The site on this target poses a mixed chemical problem. Its strands and loops present greasy, aromatic surface, which calls for close-fitting nonpolar side chains. Basic residues sit around that surface and invite acidic partners, while exposed backbone leaves hydrogen bonds to be satisfied. A binder has to serve all three needs at once. The target is a dystroglycan-type cadherin-like domain-containing protein from Actinomycetes, and the binder is an 82-residue minibinder.

Target sequence: MADQTMLQGTNREAVRVALTGAVRTAPVGTPIVGTDESYNTEVHRQEGYLSPDGVEVSFDENRQDFIPWQEASAIRTDIIEATTAIAYTMWETGPGKLAEYLGVPQSEIEDLAHGGVGFFTGGLPEFDNLQTIIDMFDKGKHQRTTFLQTQIAERGSITMNKEGVYGLQVTRNVYPAGPEYATVAPEAVGKTAWWEFNKNWKDASQISTGTDGTTPLSIASGAVPSGTVGTAYSHSFVAAGGMSPYTWTVSAGELPAGLSLAADGTVSGTPTAAGTEGLTVRVADANGLFATRALEMTVDPE

Starting binder sequence: SEEREREIRERLRAFFLIFKYNLREWLKEDPGLTKEEAKEIMYEAFNFLAGDDFSPEEREIAKELMDEFIDEAYDEIKEELQ

Folding the sequences together gives this model.
Amino acid sequence: MADQTMLQGTNREAVRVALTGAVRTAPVGTPIVGTDESYNTEVHRQEGYLSPDGVEVSFDENRQDFIPWQEASAIRTDIIEATTAIAYTMWETGPGKLAEYLGVPQSEIEDLAHGGVGFFTGGLPEFDNLQTIIDMFDKGKHQRTTFLQTQIAERGSITMNKEGVYGLQVTRNVYPAGPEYATVAPEAVGKTAWWEFNKNWKDASQISTGTDGTTPLSIASGAVPSGTVGTAYSHSFVAAGGMSPYTWTVSAGELPAGLSLAADGTVSGTPTAAGTEGLTVRVADANGLFATRALEMTVDPE
Amino acid sequence: SEEREREIRERLRAFFLIFKYNLREWLKEDPGLTKEEAKEIMYEAFNFLAGDDFSPEEREIAKELMDEFIDEAYDEIKEELQ
């Protein structure tokens, strides 16, 4: 009983952050991929996974002249446009991605007789104009930002650690989308980025609307009644906090034979074997937050 | 196969190491985070960030590898933080 109370009273919601990200590139003019859509691996190339430092998006409205080519006959005016840059570090573990970062073409990577690989650096790097897509994930909250036209401004430092992880630092300048988007995404022309957030990003001020608006998602710790072989059983789990509706699953172990758990949290059926089963139930809320409860269910003999 | 499993593990090694780093930070700030919760977070992160790069068959293998990884990493981190 004290252990159950202590588990319910934990600070888990207050301190948990699950922030992971990935970087992809594609040709400029590629259709924008929504958060509910899949990448096409023939078009979208994964560049790496974001370090824990995430991504810095900066806005520099300095005096970078940007003169549209379509205005060749017009009186030219110096235009100061906001310059957007994105900076990040990717974590990578393989020599292939390191070679790519260093500007080594795949054709110049040599398979060696002993089974390893080798390559020279110091050749001329190629800096293509690319669409750059950054995915970030935080416990069900998914953000996908599509920077419509980017070019590497600089490669920073390369770090190596004891785990064999390379930190590959990159800065990309972001430019307005050009005519390559005119057919596939006409509203994107002249814009720099599309920012998309999945449904779990809805107004954070309203996420915890349960009892007091700040209550973390939890599973009520009430007793789970025992069943009896051959007797119909029904028990409903109850969640508190978070945002309804709730979805229930068994995340570890098994229910007693003859019983099943519905998505609404109701365990029902007629048990067929006596014994005690250990299991973990999981509840997810409308925002993708979740909680679990480890428990035992006992079925008595007829 | 064992060879396919090894290839998938190599492709996911960076993702696994970054997830372990995040898991360590989460467990420092929330010691009550369970192993089951960590697994679910890892599956979701994989699906949004990496899953499209794998066939449905390869994703099933990746899930088994993620389970193995969390079983070991979670316990290792808990011992480190004692």

Every structure here is a computed model, and whether a mutation strengthens, weakens or preserves binding is also judged by computation, not measured.

In the starting model, helix 1 of the binder lies along the target's Tyr49, Trp91 and Val165. Helix 2 places Phe48 and Leu49 against the target's Phe137, and the loop after it holds Asp53 in a salt bridge with the target's Arg24. This design is the first incumbent.

### Trial 1: R13Q + D30E + D52S

These mutations fall in helix 1, the loop after it, and the loop after helix 2. The predicted outcome of R13Q + D30E + D52S is a loss of binding to the target. Gln13 still lies against the target's Thr93 and adds a hydrogen bond to it, and Glu30 pairs with the target's Arg12. Asp52, however, had touched the target's Ser38 and Tyr39 and hydrogen-bonded to the backbone of Tyr39; Ser52 makes only glancing contact there. The lost hydrogen bond may contribute, but the three changes are not separated. The incumbent stays.

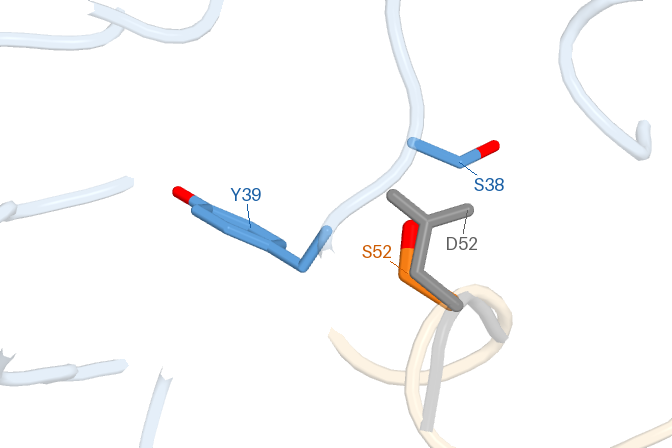
Close-up of D52S with the target's Ser38 and Tyr39 in blue, the old side chain gray and the new one orange, the old binder laid onto the new pose. Dashes in these pictures mark polar contacts in a single prediction; the discussion ignores those that don't recur across predictions.

### Trial 2: D30E

This single mutation is in the loop after helix 1. Following D30E, this binder is predicted to bind the target more tightly. Asp30 rests against the target's Val15; Glu30 instead forms a salt bridge with the target's Lys139. A plausible reason is that the longer acid reaches a basic partner. D30E is carried forward.

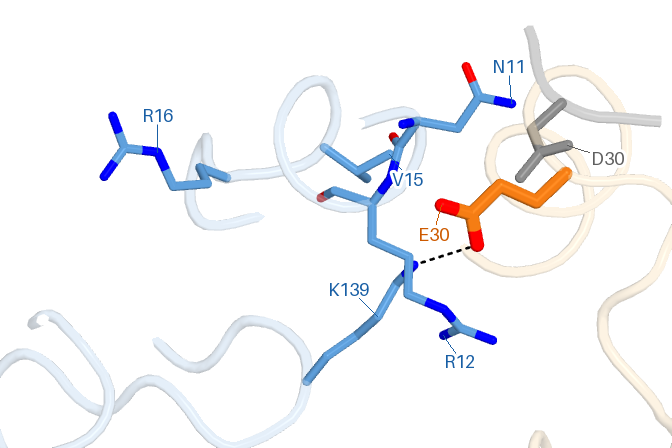
Close-up of D30E with the target's Asn11, Arg12, Val15, Arg16 and Lys139.

### Trial 3: F15L + E30R + A50F

The mutations touch helix 1, the following loop and helix 2. For binding to the target, F15L + E30R + A50F is predicted to be strongly harmful. Phe15 touches the target's Thr20 and Tyr49, while Leu15 keeps only Tyr49. Arg30 has no lasting partner where Glu30 paired with Lys139, as might be expected when the charge is reversed. Phe50, though larger than Ala50, meets Tyr49 only lightly. No single mutation can be blamed, and the incumbent stays.

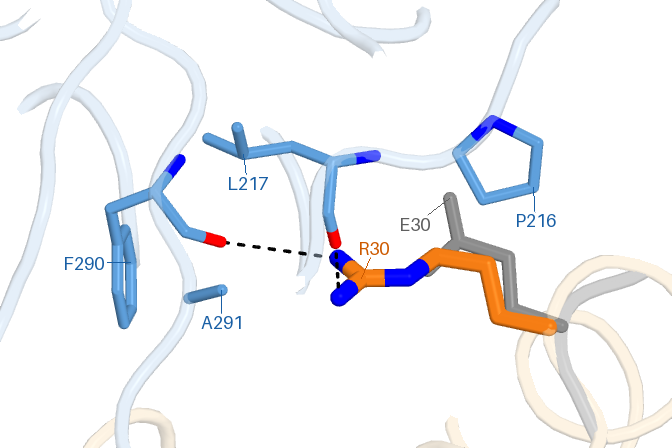
Close-up of E30R with the target's Pro216, Leu217, Phe290 and Ala291, the old binder laid onto the new pose.

### Trial 4: I18P + Y21H + D52P

Two mutations are in helix 1 and one is in the loop after helix 2. The predicted outcome of I18P + Y21H + D52P is a large loss of binding to the target. Ile18 spans the target's Tyr49 and Trp91, but Pro18 keeps only Trp91. At position 21, contact moves from the target's Pro52 to Trp91. Pro52 of the binder loses the hydrogen bond to the backbone of Tyr39. Proline suits the middle of a helix poorly, which may matter at position 18, though the trial does not isolate it. The incumbent stays.

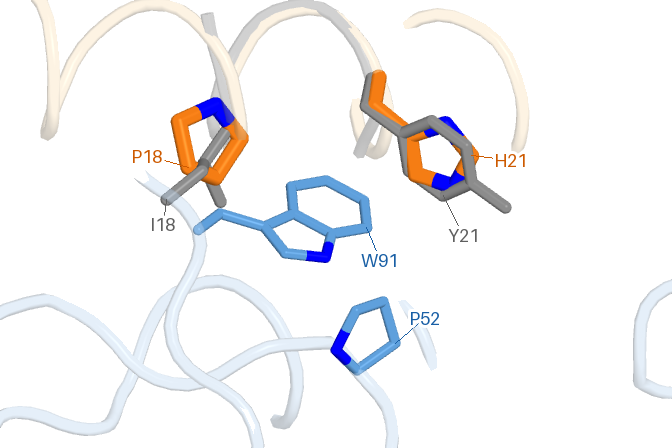
Close-up of I18P and Y21H with the target's Pro52 and Trp91, the old binder laid onto the new pose.

### Trial 5: A14V + N22S + L49M

Positions 14 and 22 are in helix 1, and position 49 is in helix 2. Following A14V + N22S + L49M, this binder is predicted to bind the target less tightly. Val14 presses more firmly than Ala14 on the target's Tyr49, Trp91, Glu92 and Thr93. Ser22 keeps a hydrogen bond to Thr20 but loses the one to the backbone of Leu19. Met49 keeps its own backbone's hydrogen bond to Arg24 but loses contact with Asp135 and Phe137. That lost nonpolar contact is one possible cause among three changes. The incumbent stays.

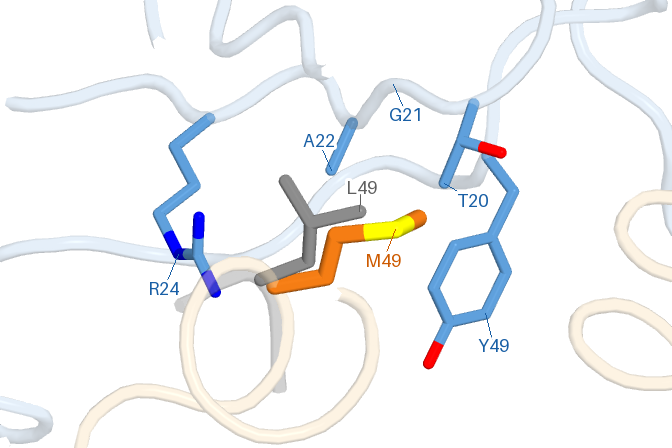
Close-up of L49M with the target's Thr20, Gly21, Ala22, Arg24 and Tyr49, the old binder laid onto the new pose.

### Trial 6: A45M

This mutation is in helix 2. For binding to the target, A45M is predicted to be strongly harmful. Ala45 lies against the target's Phe137; Met45 keeps that contact and adds Thr20. More contact does not bring better predicted binding here, perhaps because the larger side chain crowds a close-fitting spot. The incumbent stays.

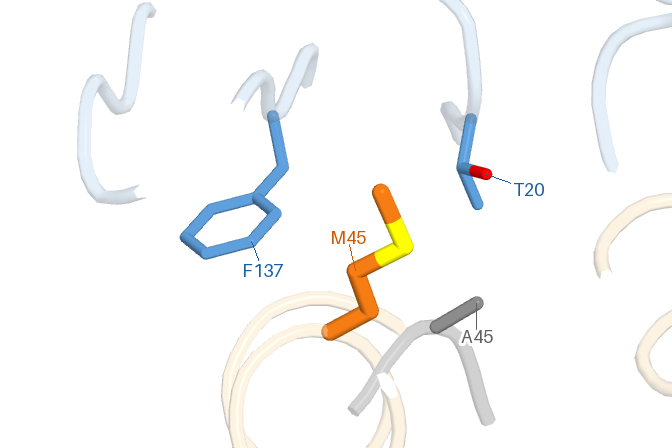
Close-up of A45M with the target's Thr20 and Phe137.

### Trial 7: R13K + N22T + W26Y

All three mutations are in helix 1. The predicted outcome of R13K + N22T + W26Y is a gain in binding to the target. Lys13 still touches Thr93 but gives up Arg13's hydrogen bond to the backbone of Glu163. Thr22 preserves both of Asn22's hydrogen bonds, to Thr20 and to the backbone of Leu19. Tyr26 retains Trp26's contact with the target's Lys139 and adds hydrogen bonds to Asp138 and to the backbone of Lys139. Tyrosine's pairing of an aromatic ring with a polar group may help, but the credit is shared. All three mutations are carried forward.

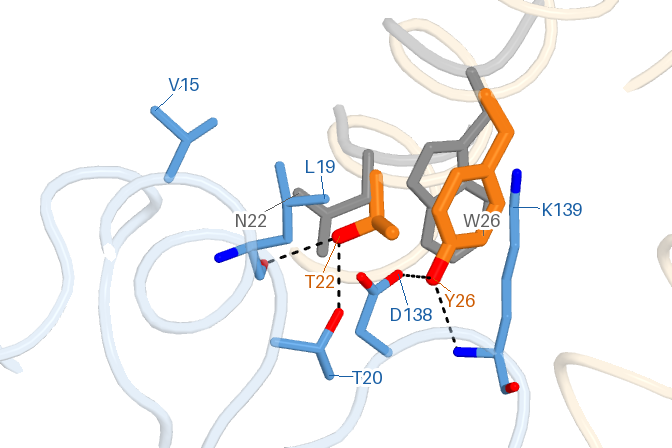
Close-up of W26Y and N22T with the target's Val15, Leu19, Thr20, Asp138 and Lys139.

### Trial 8: I18A + E30D + D52P

The mutations lie in helix 1 and the loops after helices 1 and 2. Following I18A + E30D + D52P, this binder is predicted to bind the target more tightly. Ala18 keeps the target's Trp91 but leaves Ser51 and Pro52. Asp30 gives up the salt bridge with Lys139. Binder Pro52 loses a hydrogen bond to the backbone of Tyr39, yet touches Arg24 and Tyr39. Elsewhere Phe15 regains Thr20, and Thr22 and Tyr26 reach Ala18 of the target. The smaller Ala18 may let the helix settle closer, but this is unproven. All three mutations are carried forward.

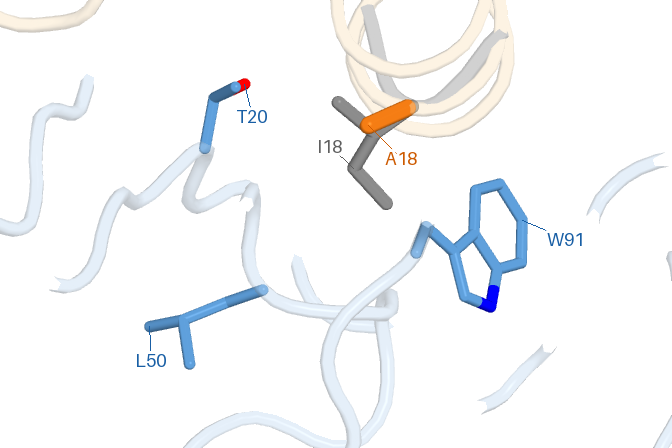
Close-up of I18A with the target's Thr20, Leu50 and Trp91, the old binder laid onto the new pose.

### Trial 9: Y21H + K39R + Y43K

Position 21 is in helix 1; positions 39 and 43 are in helix 2. For binding to the target, Y21H + K39R + Y43K is predicted to be harmful. Tyr21 lies against the target's Pro52 and Trp91, whereas His21 keeps only Pro52. Position 39 has no lasting contact before or after, and Lys43 drops a faint touch on Thr292. The salt bridge between binder Glu25 and target Arg16 also disappears. The smaller, more polar ring at position 21 may be part of the cause. The incumbent stays.

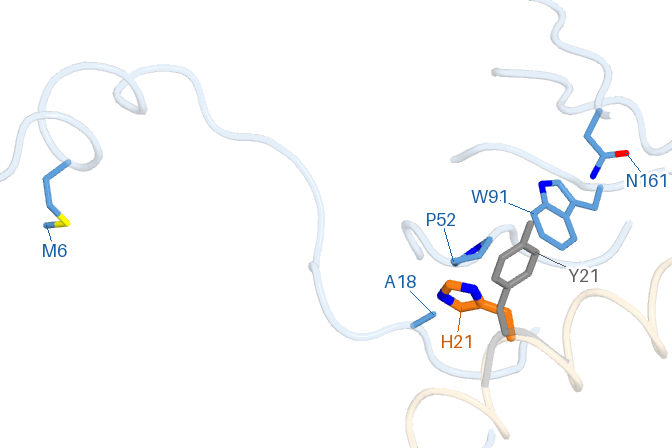
Close-up of Y21H with the target's Met6, Ala18, Pro52, Trp91 and Asn161.

### Trial 10: K13L + E60F + K63Q

Position 13 is in helix 1, and the other two are in helix 3. The predicted outcome of K13L + E60F + K63Q is a large loss of binding to the target. Leu13 keeps Thr93 but cannot hydrogen-bond to the backbone of Glu163 as Lys13 does. Phe60 lies against Arg282 where Glu60 formed a salt bridge. Gln63 keeps Phe290 and gains a hydrogen bond to Arg282. Replacing an acid beside arginine with an uncharged ring is a likely cost, though not an isolated one. The incumbent stays.

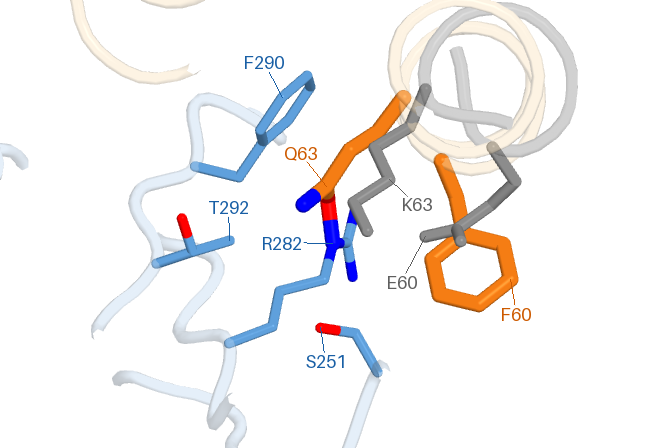
Close-up of K63Q and E60F with the target's Ser251, Arg282, Phe290 and Thr292.

### Trial 11: L49F

This mutation is in helix 2. Following L49F, this binder is predicted to bind the target much less tightly. Phe49 keeps every contact of Leu49, including its backbone's hydrogen bond to Arg24, and adds Tyr49 of the target. Elsewhere, Thr22 loses its hydrogen bond to the backbone of Leu19, and Glu25 loses its salt bridge with Arg16. The bulkier ring may force the binder to shift. The incumbent stays.

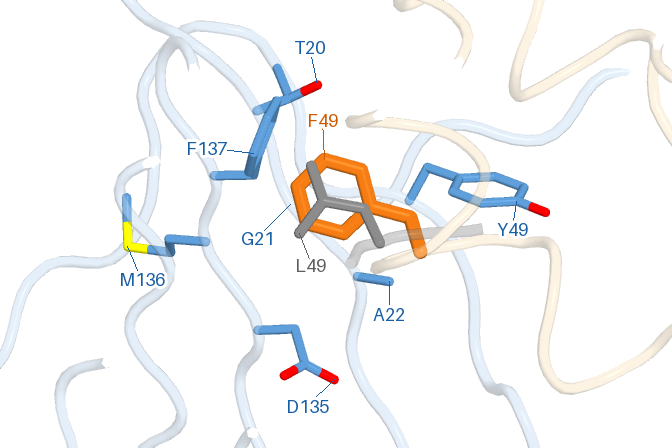
Close-up of L49F with the target's Thr20, Gly21, Ala22, Tyr49, Asp135, Met136 and Phe137.

### Trial 12: Y26H

This mutation is in helix 1. For binding to the target, Y26H is predicted to be strongly harmful. Tyr26 touches Ala18 and Lys139 and hydrogen-bonds to Asp138 and the backbone of Lys139. His26 loses all of these and rests against Val15 and Val17 instead. Losing both polar and nonpolar contacts plausibly explains the result. The incumbent stays.

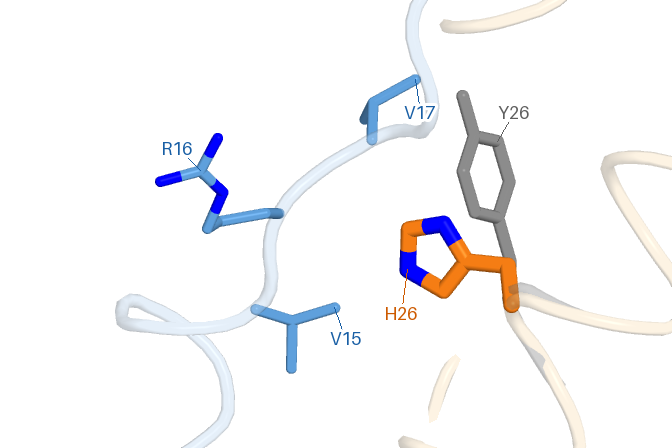
Close-up of Y26H with the target's Val15, Arg16 and Val17, the old binder laid onto the new pose.

### Trial 13: M66K

This mutation is in helix 3. The predicted outcome of M66K is a large loss of binding to the target. Neither Met66 nor Lys66 has a lasting target contact, so direct contacts do not explain the result. The pose moves, and contacts made by Phe15, Glu25 and Pro52 of the binder are lost. A charge replacing a nonpolar side chain may disturb the binder itself. The incumbent stays.

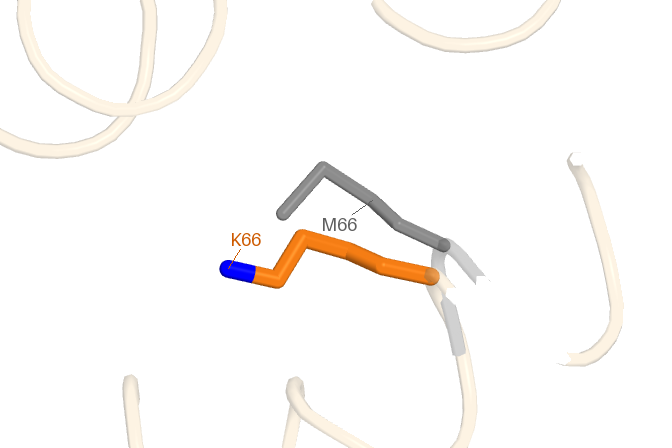
Close-up of M66K, the old binder laid onto the new pose, with no target residue close enough to be drawn.

### Trial 14: Y21H + Y26D + E44Q

Positions 21 and 26 are in helix 1, and position 44 is in helix 2. Following Y21H + Y26D + E44Q, this binder is predicted to bind the target less tightly. His21 keeps Trp91 but loses Pro52. Asp26 gives up Lys139 and Asp138 for Val17 and the backbone of Ala18. Gln44 still lies against Phe137. Losing tyrosine's aromatic surface at position 26 may contribute. The incumbent stays.

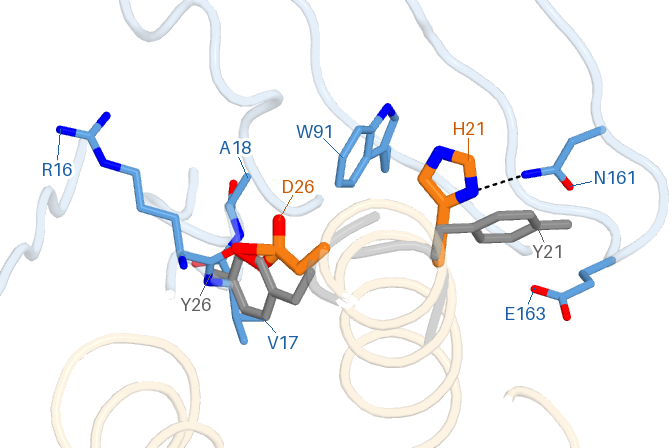
Close-up of Y26D and Y21H with the target's Arg16, Val17, Ala18, Trp91, Asn161 and Glu163, the old binder laid onto the new pose.

### Trial 15: A14S + I41V + A50L

Position 14 is in helix 1; positions 41 and 50 are in helix 2. For binding to the target, A14S + I41V + A50L is predicted to be strongly harmful. In the incumbent, Ala14 touches Trp91 and Glu92, Ile41 touches Lys139, and Ala50 touches Tyr49. The variant's modelled placement is too uncertain to read new contacts, so the cause stays open. The incumbent stays.

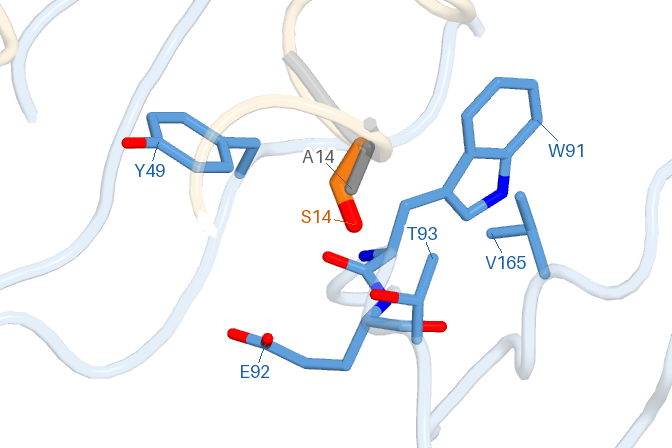
Close-up of A14S with the target's Tyr49, Trp91, Glu92, Thr93 and Val165, the variant laid onto the earlier design's pose.

### The best design

The overall best is the design from trial 8, predicted to bind far better than the start. It differs by R13K, I18A, N22T, W26Y and D52P; position 30 is back to Asp.

Final binder sequence: SEEREREIRERLKAFFLAFKYTLREYLKEDPGLTKEEAKEIMYEAFNFLAGPDFSPEEREIAKELMDEFIDEAYDEIKEELQ

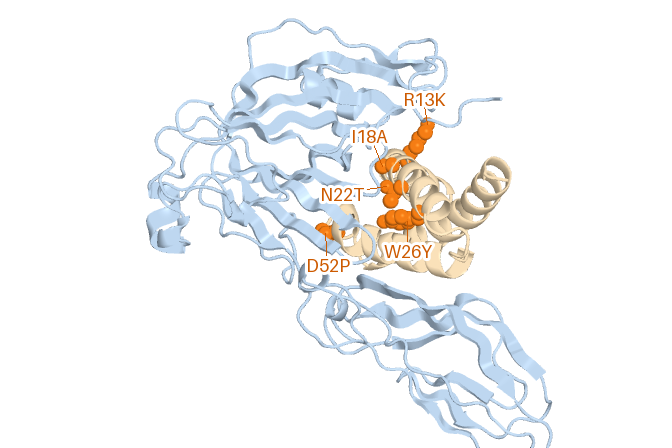
The whole final complex, with the target pale blue, the binder pale orange, and side chains that differ from the start as orange spheres.

### What this target wants from a binder

The predictions favor a close nonpolar fit in helix 2. Leu49 sits among Thr20, Ala22 and Phe137 of the target, and Phe fails there alone, as Met does in a group. Ala45 should stay small, since Met alone is costly. Ala50 probably should too, although its larger replacements were only tried in company.

In helix 1, the predictions favor Tyr26, which combines ring contact with hydrogen bonds; His alone is costly, and Asp appears in a losing group. Tyr21 looks worth keeping against Pro52 and Trp91, as His sits in three losing groups but is never isolated. Ala18 and Thr22 belong to winning groups, so their individual worth is unsettled.

Acidic side chains suit the basic rim: Glu60 faces Arg282, Glu25 faces Arg16 and Asp53 faces Arg24. At position 30, Glu helps alone, yet Asp returns in a winning group, so the salt bridge with Lys139 is useful but not essential. Pro52 is just as dependent on context, appearing in both a losing and a winning group.

What to avoid is added bulk in tight spots, lost charge pairs, and a charge at Met66, even though that residue never touches the target.